# Mutating a minibinder against a COQ10 START domain protein

Target, coenzyme Q-binding protein COQ10 START domain-containing protein from Alphaproteobacteria: MSAEHVERMRLRYRPDDLFELVSDVRRYPDFIKPITAMRITQDDVRDGVGELVAEARIRFKFVREGFTTRVTLDKSARTIDVTYLSGPFHDLANHWRFHELEDGSTLVDFWIRYGFKNPVLQMLLDGNRSRAIRYLISAFEDEAANRYQQVGAQEFDLGPALAALPEPSGASA

Starting minibinder, 74 residues: DEELERMKRELKKLNRRELQQAAAMILFLLPRQEGELARAAKKGLKRGYTKAPEEIKEGLIEAYRFIQKIFAER

This is the structural model for those sequences.
Amino acid sequence: MSAEHVERMRLRYRPDDLFELVSDVRRYPDFIKPITAMRITQDDVRDGVGELVAEARIRFKFVREGFTTRVTLDKSARTIDVTYLSGPFHDLANHWRFHELEDGSTLVDFWIRYGFKNPVLQMLLDGNRSRAIRYLISAFEDEAANRYQQVGAQEFDLGPALAALPEPSGASA
Amino acid sequence: DEELERMKRELKKLNRRELQQAAAMILFLLPRQEGELARAAKKGLKRGYTKAPEEIKEGLIEAYRFIQKIFAER
Repeated sequence: MSAEHVERMRLRYRPDDLFELVSDVRRYPDFIKPITAMRITQDDVRDGVGELVAEARIRFKFVREGFTTRVTLDKSARTIDVTYLSGPFHDLANHWRFHELEDGSTLVDFWIRYGFKNPVLQMLLDGNRSRAIRYLISAFEDEAANRYQQVGAQEFDLGPALAALPEPSGASA
Repeated sequence: DEELERMKRELKKLNRRELQQAAAMILFLLPRQEGELARAAKKGLKRGYTKAPEEIKEGLIEAYRFIQKIFAER
């Protein structure tokens, strides 16, 4: 059985900068703690458009796991779509969307569907989805502070932007 | 508590590797602020890879109850 979750979070960085950051999967081990290595086995990306295959190594405490995904990038649309090839899941897909706000900052729009082979992992994550995903997004925000200049107002009313977004969906093709 | 009973049933089915995966996930999810129960659960989970699976399961059940309580209050 799989679970589905949407997380939407404003970050005070430009959409193009956040797209560049999240698409830069080779550097994930530098700032995403459980990821200790990333190997790109196929790279058909030109000017931020195309596909790559990424193999991540996860190490945490005494557990070592690997998982492999296909990542589809479209810089002009500011979209990142991830599908699952192998690892500890029986189902995994996710996408990132980077919506520009009126003050130049970004509403990060993250969707994930996940089903672990281990049902206890499923139960644990199902009870903590938002916290786990906000932790991940915050790791990107911390790295963005190392790479880019902050933009946008310190206070921003997200109400209109959230109301303009469609209901969460796993497919947009 | 139906969710706790489901957790107990699923834990009975897991092998050592799967129990270790669950322990790592709990250690990742535990808040940095911790009490005696969280410290005891961490200690039990760290030793579990060298102990019988039943000790791992008992530690996981206690840690799971703690996580449910902490996140239910948020």

The site includes a hydrophobic helical patch on the target, formed by V120, L121, M123 and L124, and a stretch of strand and loop from F60 to E65. Target K33, K61, R131, E141 and D142 add charged groups. The binder has three helices: helix 1 leans on target V120 and M123, helix 2 supplies most of the interface, and helix 3 reaches target L124 and R131.

All structures and binding effects here are computed, and only experiments could confirm them. Each candidate is compared with the baseline, the best design up to that point.

## 1. K46→M

K46→M, in a binder loop, ranks about level with the start. The lysine only grazes target F62, whereas methionine packs against it, as suits a nonpolar side chain. Elsewhere, binder L29 loses its backbone hydrogen bond to target R131, which may offset the gain. K46 stays.

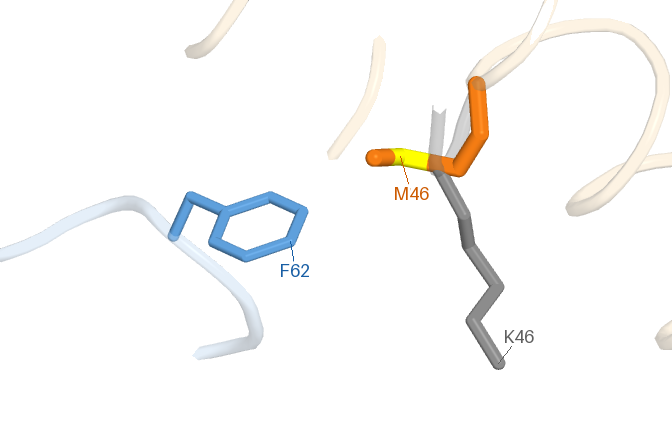
K46→M beside target F62, with the old side chain gray, the new one orange and target residues blue. Here and below, any dashes link polar atoms that lie close in one sampled model; the text goes by what most predictions agree on, which may be fewer bonds.

## 2. L14→W

Predicted affinity falls sharply with L14→W. The leucine, in the loop between helices 1 and 2, rests against target N118 and V120. The tryptophan variant cannot be placed reliably, so its contacts are unknown, but the indole is probably too bulky for this spot. Leucine is kept.

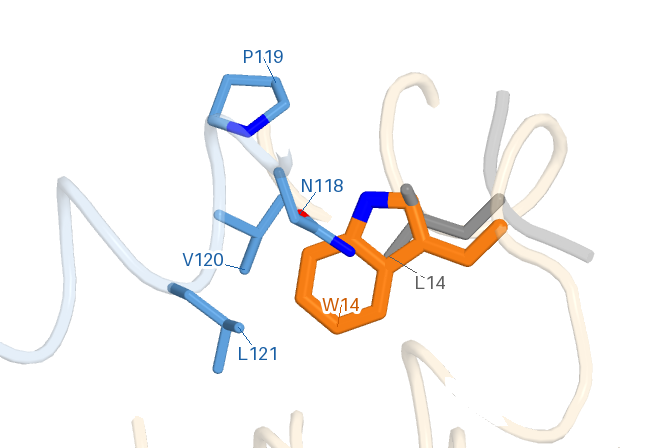
L14→W with target N118, P119, V120 and L121.

## 3. A24→Y

A24→Y, on helix 2, ranks worse and is dropped. Alanine's methyl group sits against target V63, while tyrosine leaves the binding mode uncertain. A small side chain plausibly lets the helix approach the target strand more closely than an aromatic ring would.

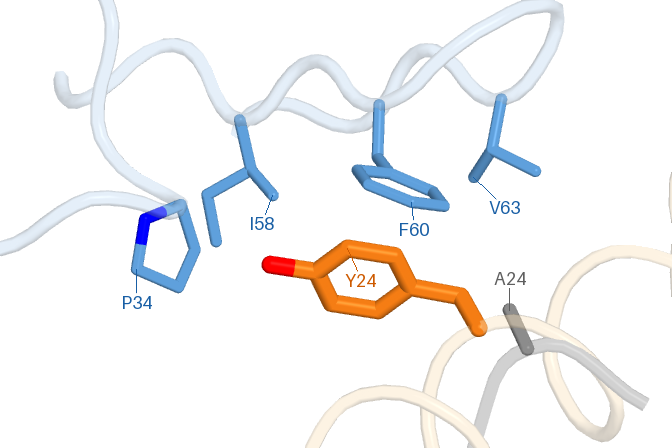
A24→Y with target P34, I58, F60 and V63.

## 4. P31→E

With P31→E, predicted affinity rises substantially. The proline, within helix 2, only brushes target R131. Glutamate lies against target K33 and F60 and forms a salt bridge with K33.

Binder L27 also gains packing with target F62, and binder R32 with target Y135, although binder L29 loses its contact with target L124 and its backbone hydrogen bond to R131. The benefit may come from both charge pairing and a more regular helix, since proline cannot donate a backbone hydrogen bond. This candidate becomes the baseline.

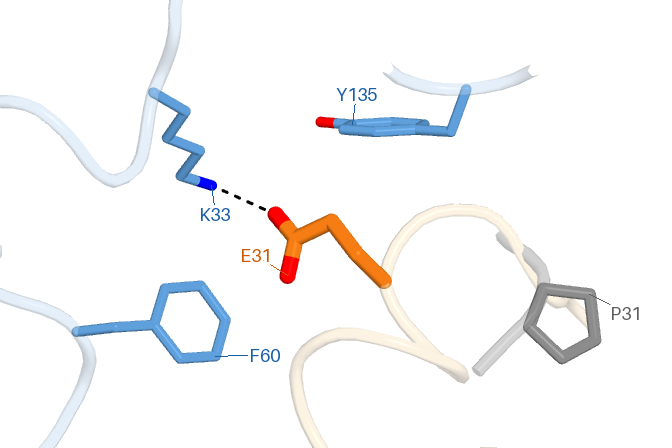
P31→E with target K33, F60 and Y135, the old binder overlaid on the new pose.

## 5. I56→N

I56→N, on helix 3, ranks better and is carried forward. Isoleucine has no persistent target contact, while asparagine lightly touches target G127, N128 and R131. An amide probably suits these polar neighbours better than a hydrocarbon does.

Further away, binder R39 gains a salt bridge to target D142, and binder E18 packs against target N118. Binder E10 loses contact with target P119, as do binder L27 and Y49 with target F62, so the effect may be partly indirect.

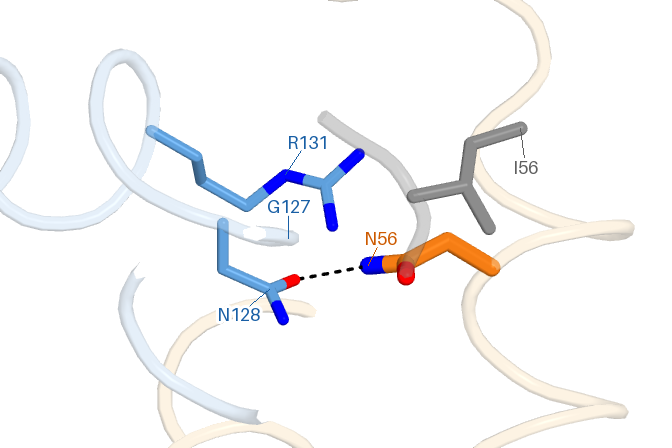
I56→N with target G127, N128 and R131, the old binder overlaid on the new pose.

## 6. R32→E

R32→E leaves predicted affinity essentially unchanged. The arginine on helix 2 lies against target Y135; glutamate keeps that contact and adds packing with target R131. Tolerance of a charge reversal suggests that packing matters more here than charge. The baseline retains R32.

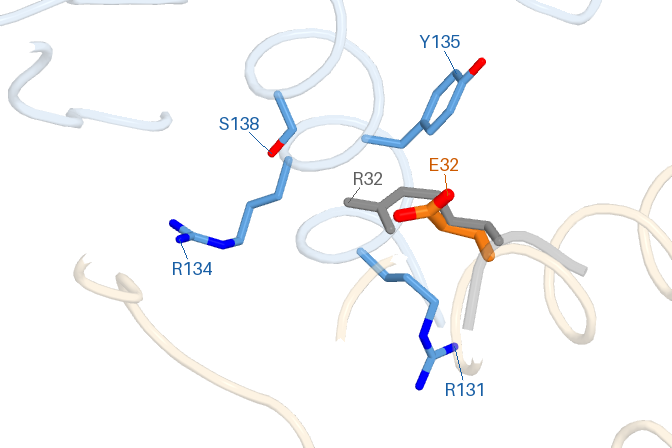
R32→E with target R131, R134, Y135 and S138.

## 7. A22→W

The A22→W candidate ranks far worse and is set aside. This helix 2 alanine tucks against target V120, and with tryptophan there is no dependable model of the complex. Binder M7, L11 and L14 also gather around that valine, probably leaving little room for a large ring.

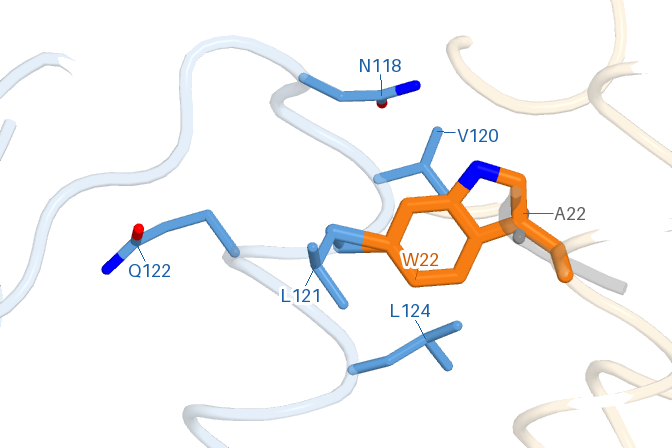
A22→W with target N118, V120, L121, Q122 and L124.

## 8. I26→N

Predicted affinity falls with I26→N. Isoleucine on helix 2 packs against target L124, which asparagine scarcely reaches. Binder L14 and E18 also lose packing with target P119 and N118, respectively, and the salt bridge from binder E31 to target K33 disappears. A polar amide seems a poor partner for the target's leucine, and I26 remains.

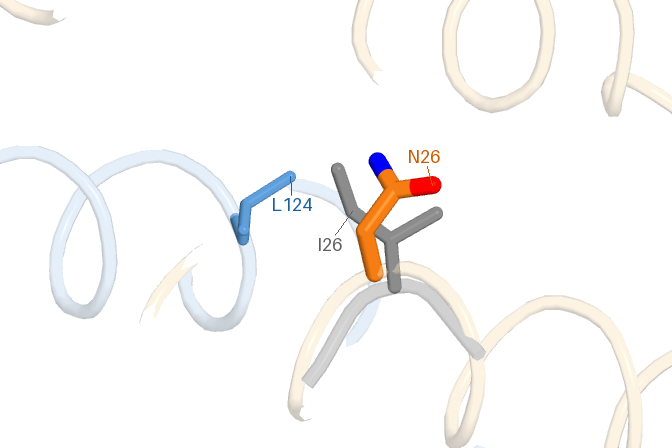
I26→N beside target L124.

## 9. R32→D

R32→D makes no appreciable difference to the ranking. Aspartate preserves the packing against target Y135 and forms a salt bridge with target R131, but the bridge between binder R39 and target D142 is lost. One ion pair may simply be traded for another. The mutation is not adopted.

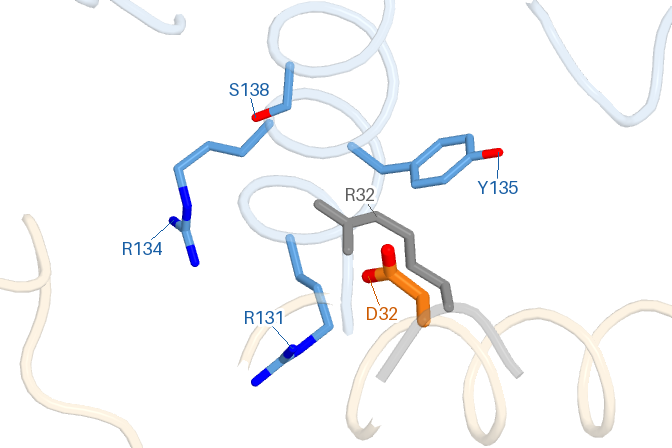
R32→D with target R131, R134, Y135 and S138.

## 10. R47→D

R47→D, in the loop between helices 2 and 3, ranks worse. Neither residue makes a lasting contact with the target. Binder L27 regains packing with target F62 and binder L14 loses it with target P119, but these shifts offer no clear explanation. The arginine stays.

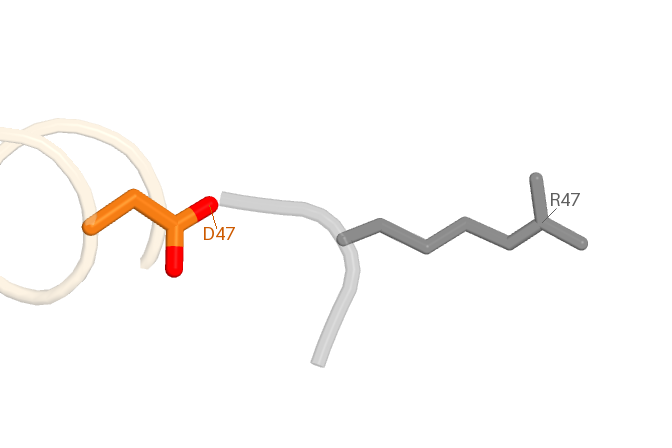
R47→D, the old binder overlaid on the new pose, with no target residue near enough to draw.

## 11. R47→E

With R47→E, predicted affinity falls steeply, and the baseline stands. Glutamate, like arginine, has no stable target partner, so contacts do not account for the result. Since both acidic replacements do harm, R47 may support the binder's fold or its long-range electrostatics.

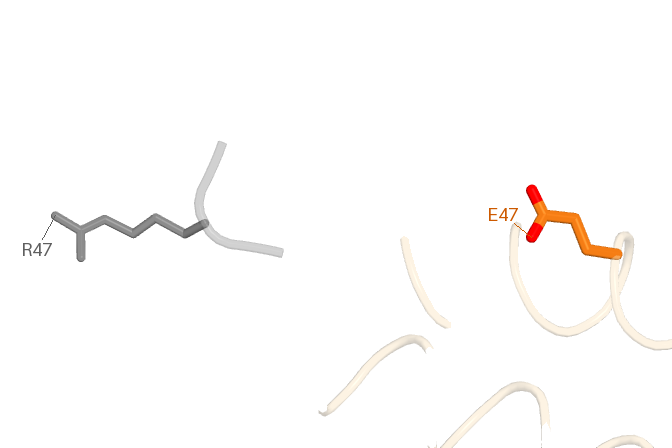
R47→E, the old binder overlaid on the new pose, with no target residue in drawing range.

## 12. P53→E

P53→E, on helix 3, ranks better and joins the baseline. Both proline and glutamate only skim target R131. The contact changes lie on helix 2, where binder R32 and E36 now pack against R131, while binder E18 loses packing with target N118. Extra negative charge near that arginine may help, or removing proline may let the helices settle differently.

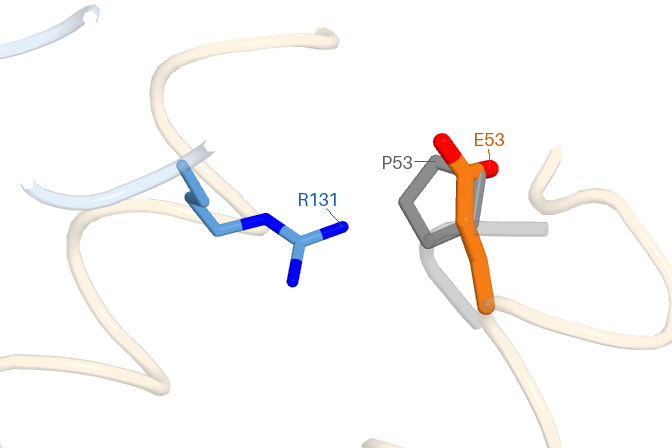
P53→E beside target R131.

## 13. R32→E

On the baseline carrying E53, R32→E again ranks about the same. Both side chains pack against target R131 and Y135, and glutamate removes a positive charge close to target K33. Binder K43 gains a salt bridge to target E141, but binder R39 loses its bridges to E141 and D142, and binder E31 comes off target F60. These changes appear to cancel, and R32 is retained.

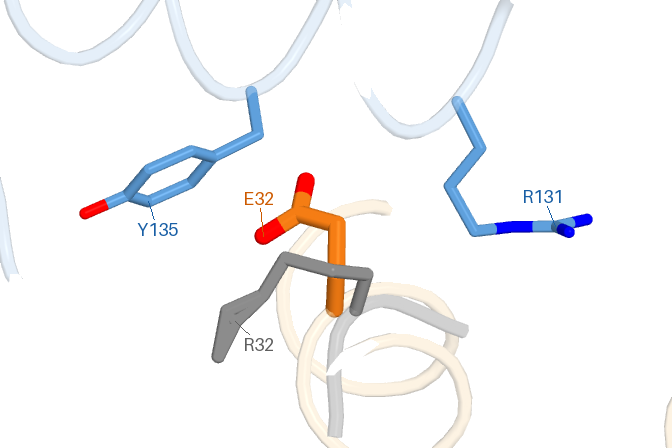
R32→E with target R131 and Y135.

## 14. I26→W

I26→W brings a large fall in predicted affinity and is discarded. Isoleucine contacts target L124, whereas tryptophan reaches both L124 and V120, so the contacts alone do not explain the loss. Accommodating the indole may strain the surrounding packing. Together with the asparagine result, this suggests a preference for a medium-sized hydrophobic residue.

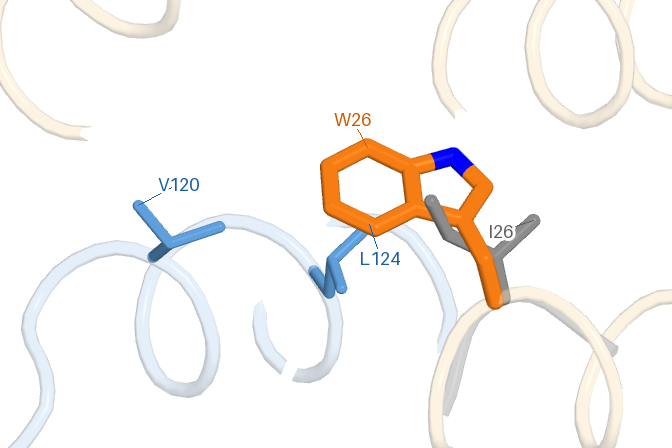
I26→W with target V120 and L124.

## 15. A22→N

A22→N ranks much worse. Alanine fits against target V120, but the asparagine variant has no well-defined placement. Both asparagine and tryptophan are larger than alanine, which points to limited space, and burying an amide against valine could add a further cost. A22 stays.

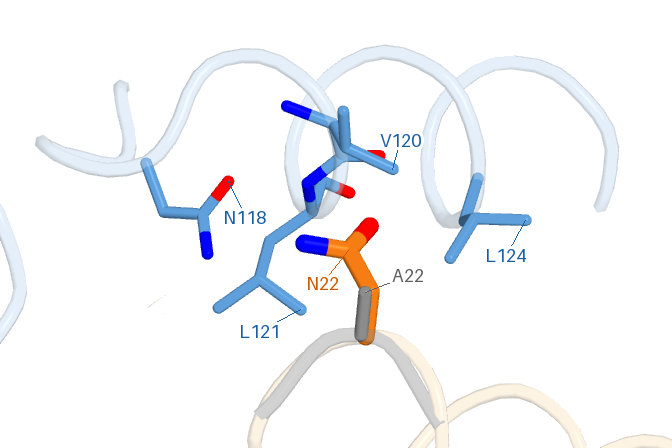
A22→N with target N118, V120, L121 and L124, the variant overlaid on the earlier design's pose.

## 16. R17→K

Predicted affinity holds steady with R17→K. Arginine, early in helix 2, forms a salt bridge with target E65 and a hydrogen bond to the backbone of target R64. The shorter lysine makes only glancing contact with E65. Either a nearby positive charge suffices or these interactions contribute little overall. The baseline keeps R17.

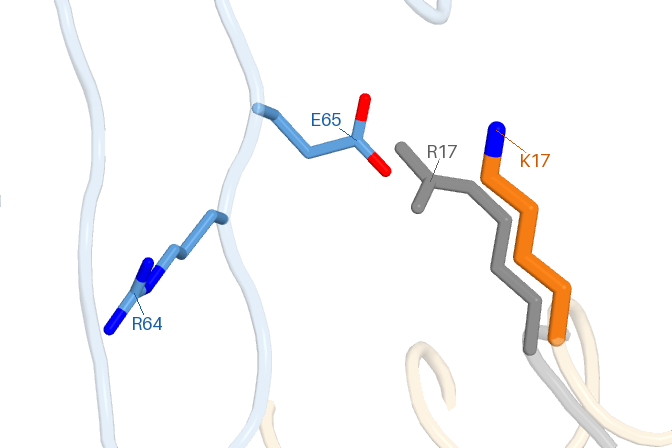
R17→K with target R64 and E65.

## The resulting design and the target's preferences

The best design is candidate 12, carrying P31→E/P53→E/I56→N. It ranks far better than the start, and its interface is predicted with confidence.

Final sequence: DEELERMKRELKKLNRRELQQAAAMILFLLERQEGELARAAKKGLKRGYTKAEEENKEGLIEAYRFIQKIFAER

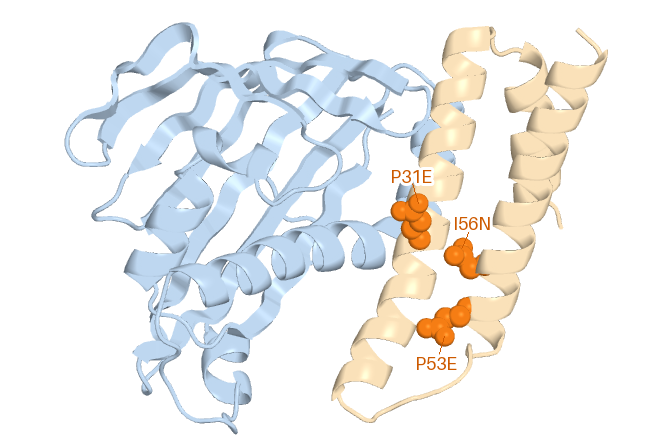
The whole final complex, with the target pale blue, the binder pale orange and the side chains of P31→E/P53→E/I56→N as orange spheres.

The predictions favor a closely fitted nonpolar surface over target V120, L121, M123 and L124, supplied by binder M7, L11, L14, A22, M25, I26 and L29. Among the residues tried, alanine does best at binder positions 22 and 24, the latter facing target V63, and medium-sized aliphatic side chains do best at 14 and 26. In the model, binder F28 packs against target P34, F60 and Y135, and binder Q21 hydrogen-bonds to target E65 and N118, though no mutation tests either.

Around this core, the predictions favor complementary polar groups. Binder E31 pairs with target K33 and K61, binder N56 hydrogen-bonds to target N128, and glutamate is preferred to proline at binder position 53, near target R131. Binder E36 bridges to R131 and binder R39 to target E141 and D142, both untested. There is latitude at binder position 32 for arginine or either acid, at 17 for lysine, and at 46 for methionine.

The changes to avoid on the binder, by these predictions, are large aromatics at 14, 22, 24 and 26, asparagine at 22 and 26, and acidic residues at 47, even though that position makes no steady contact with the target.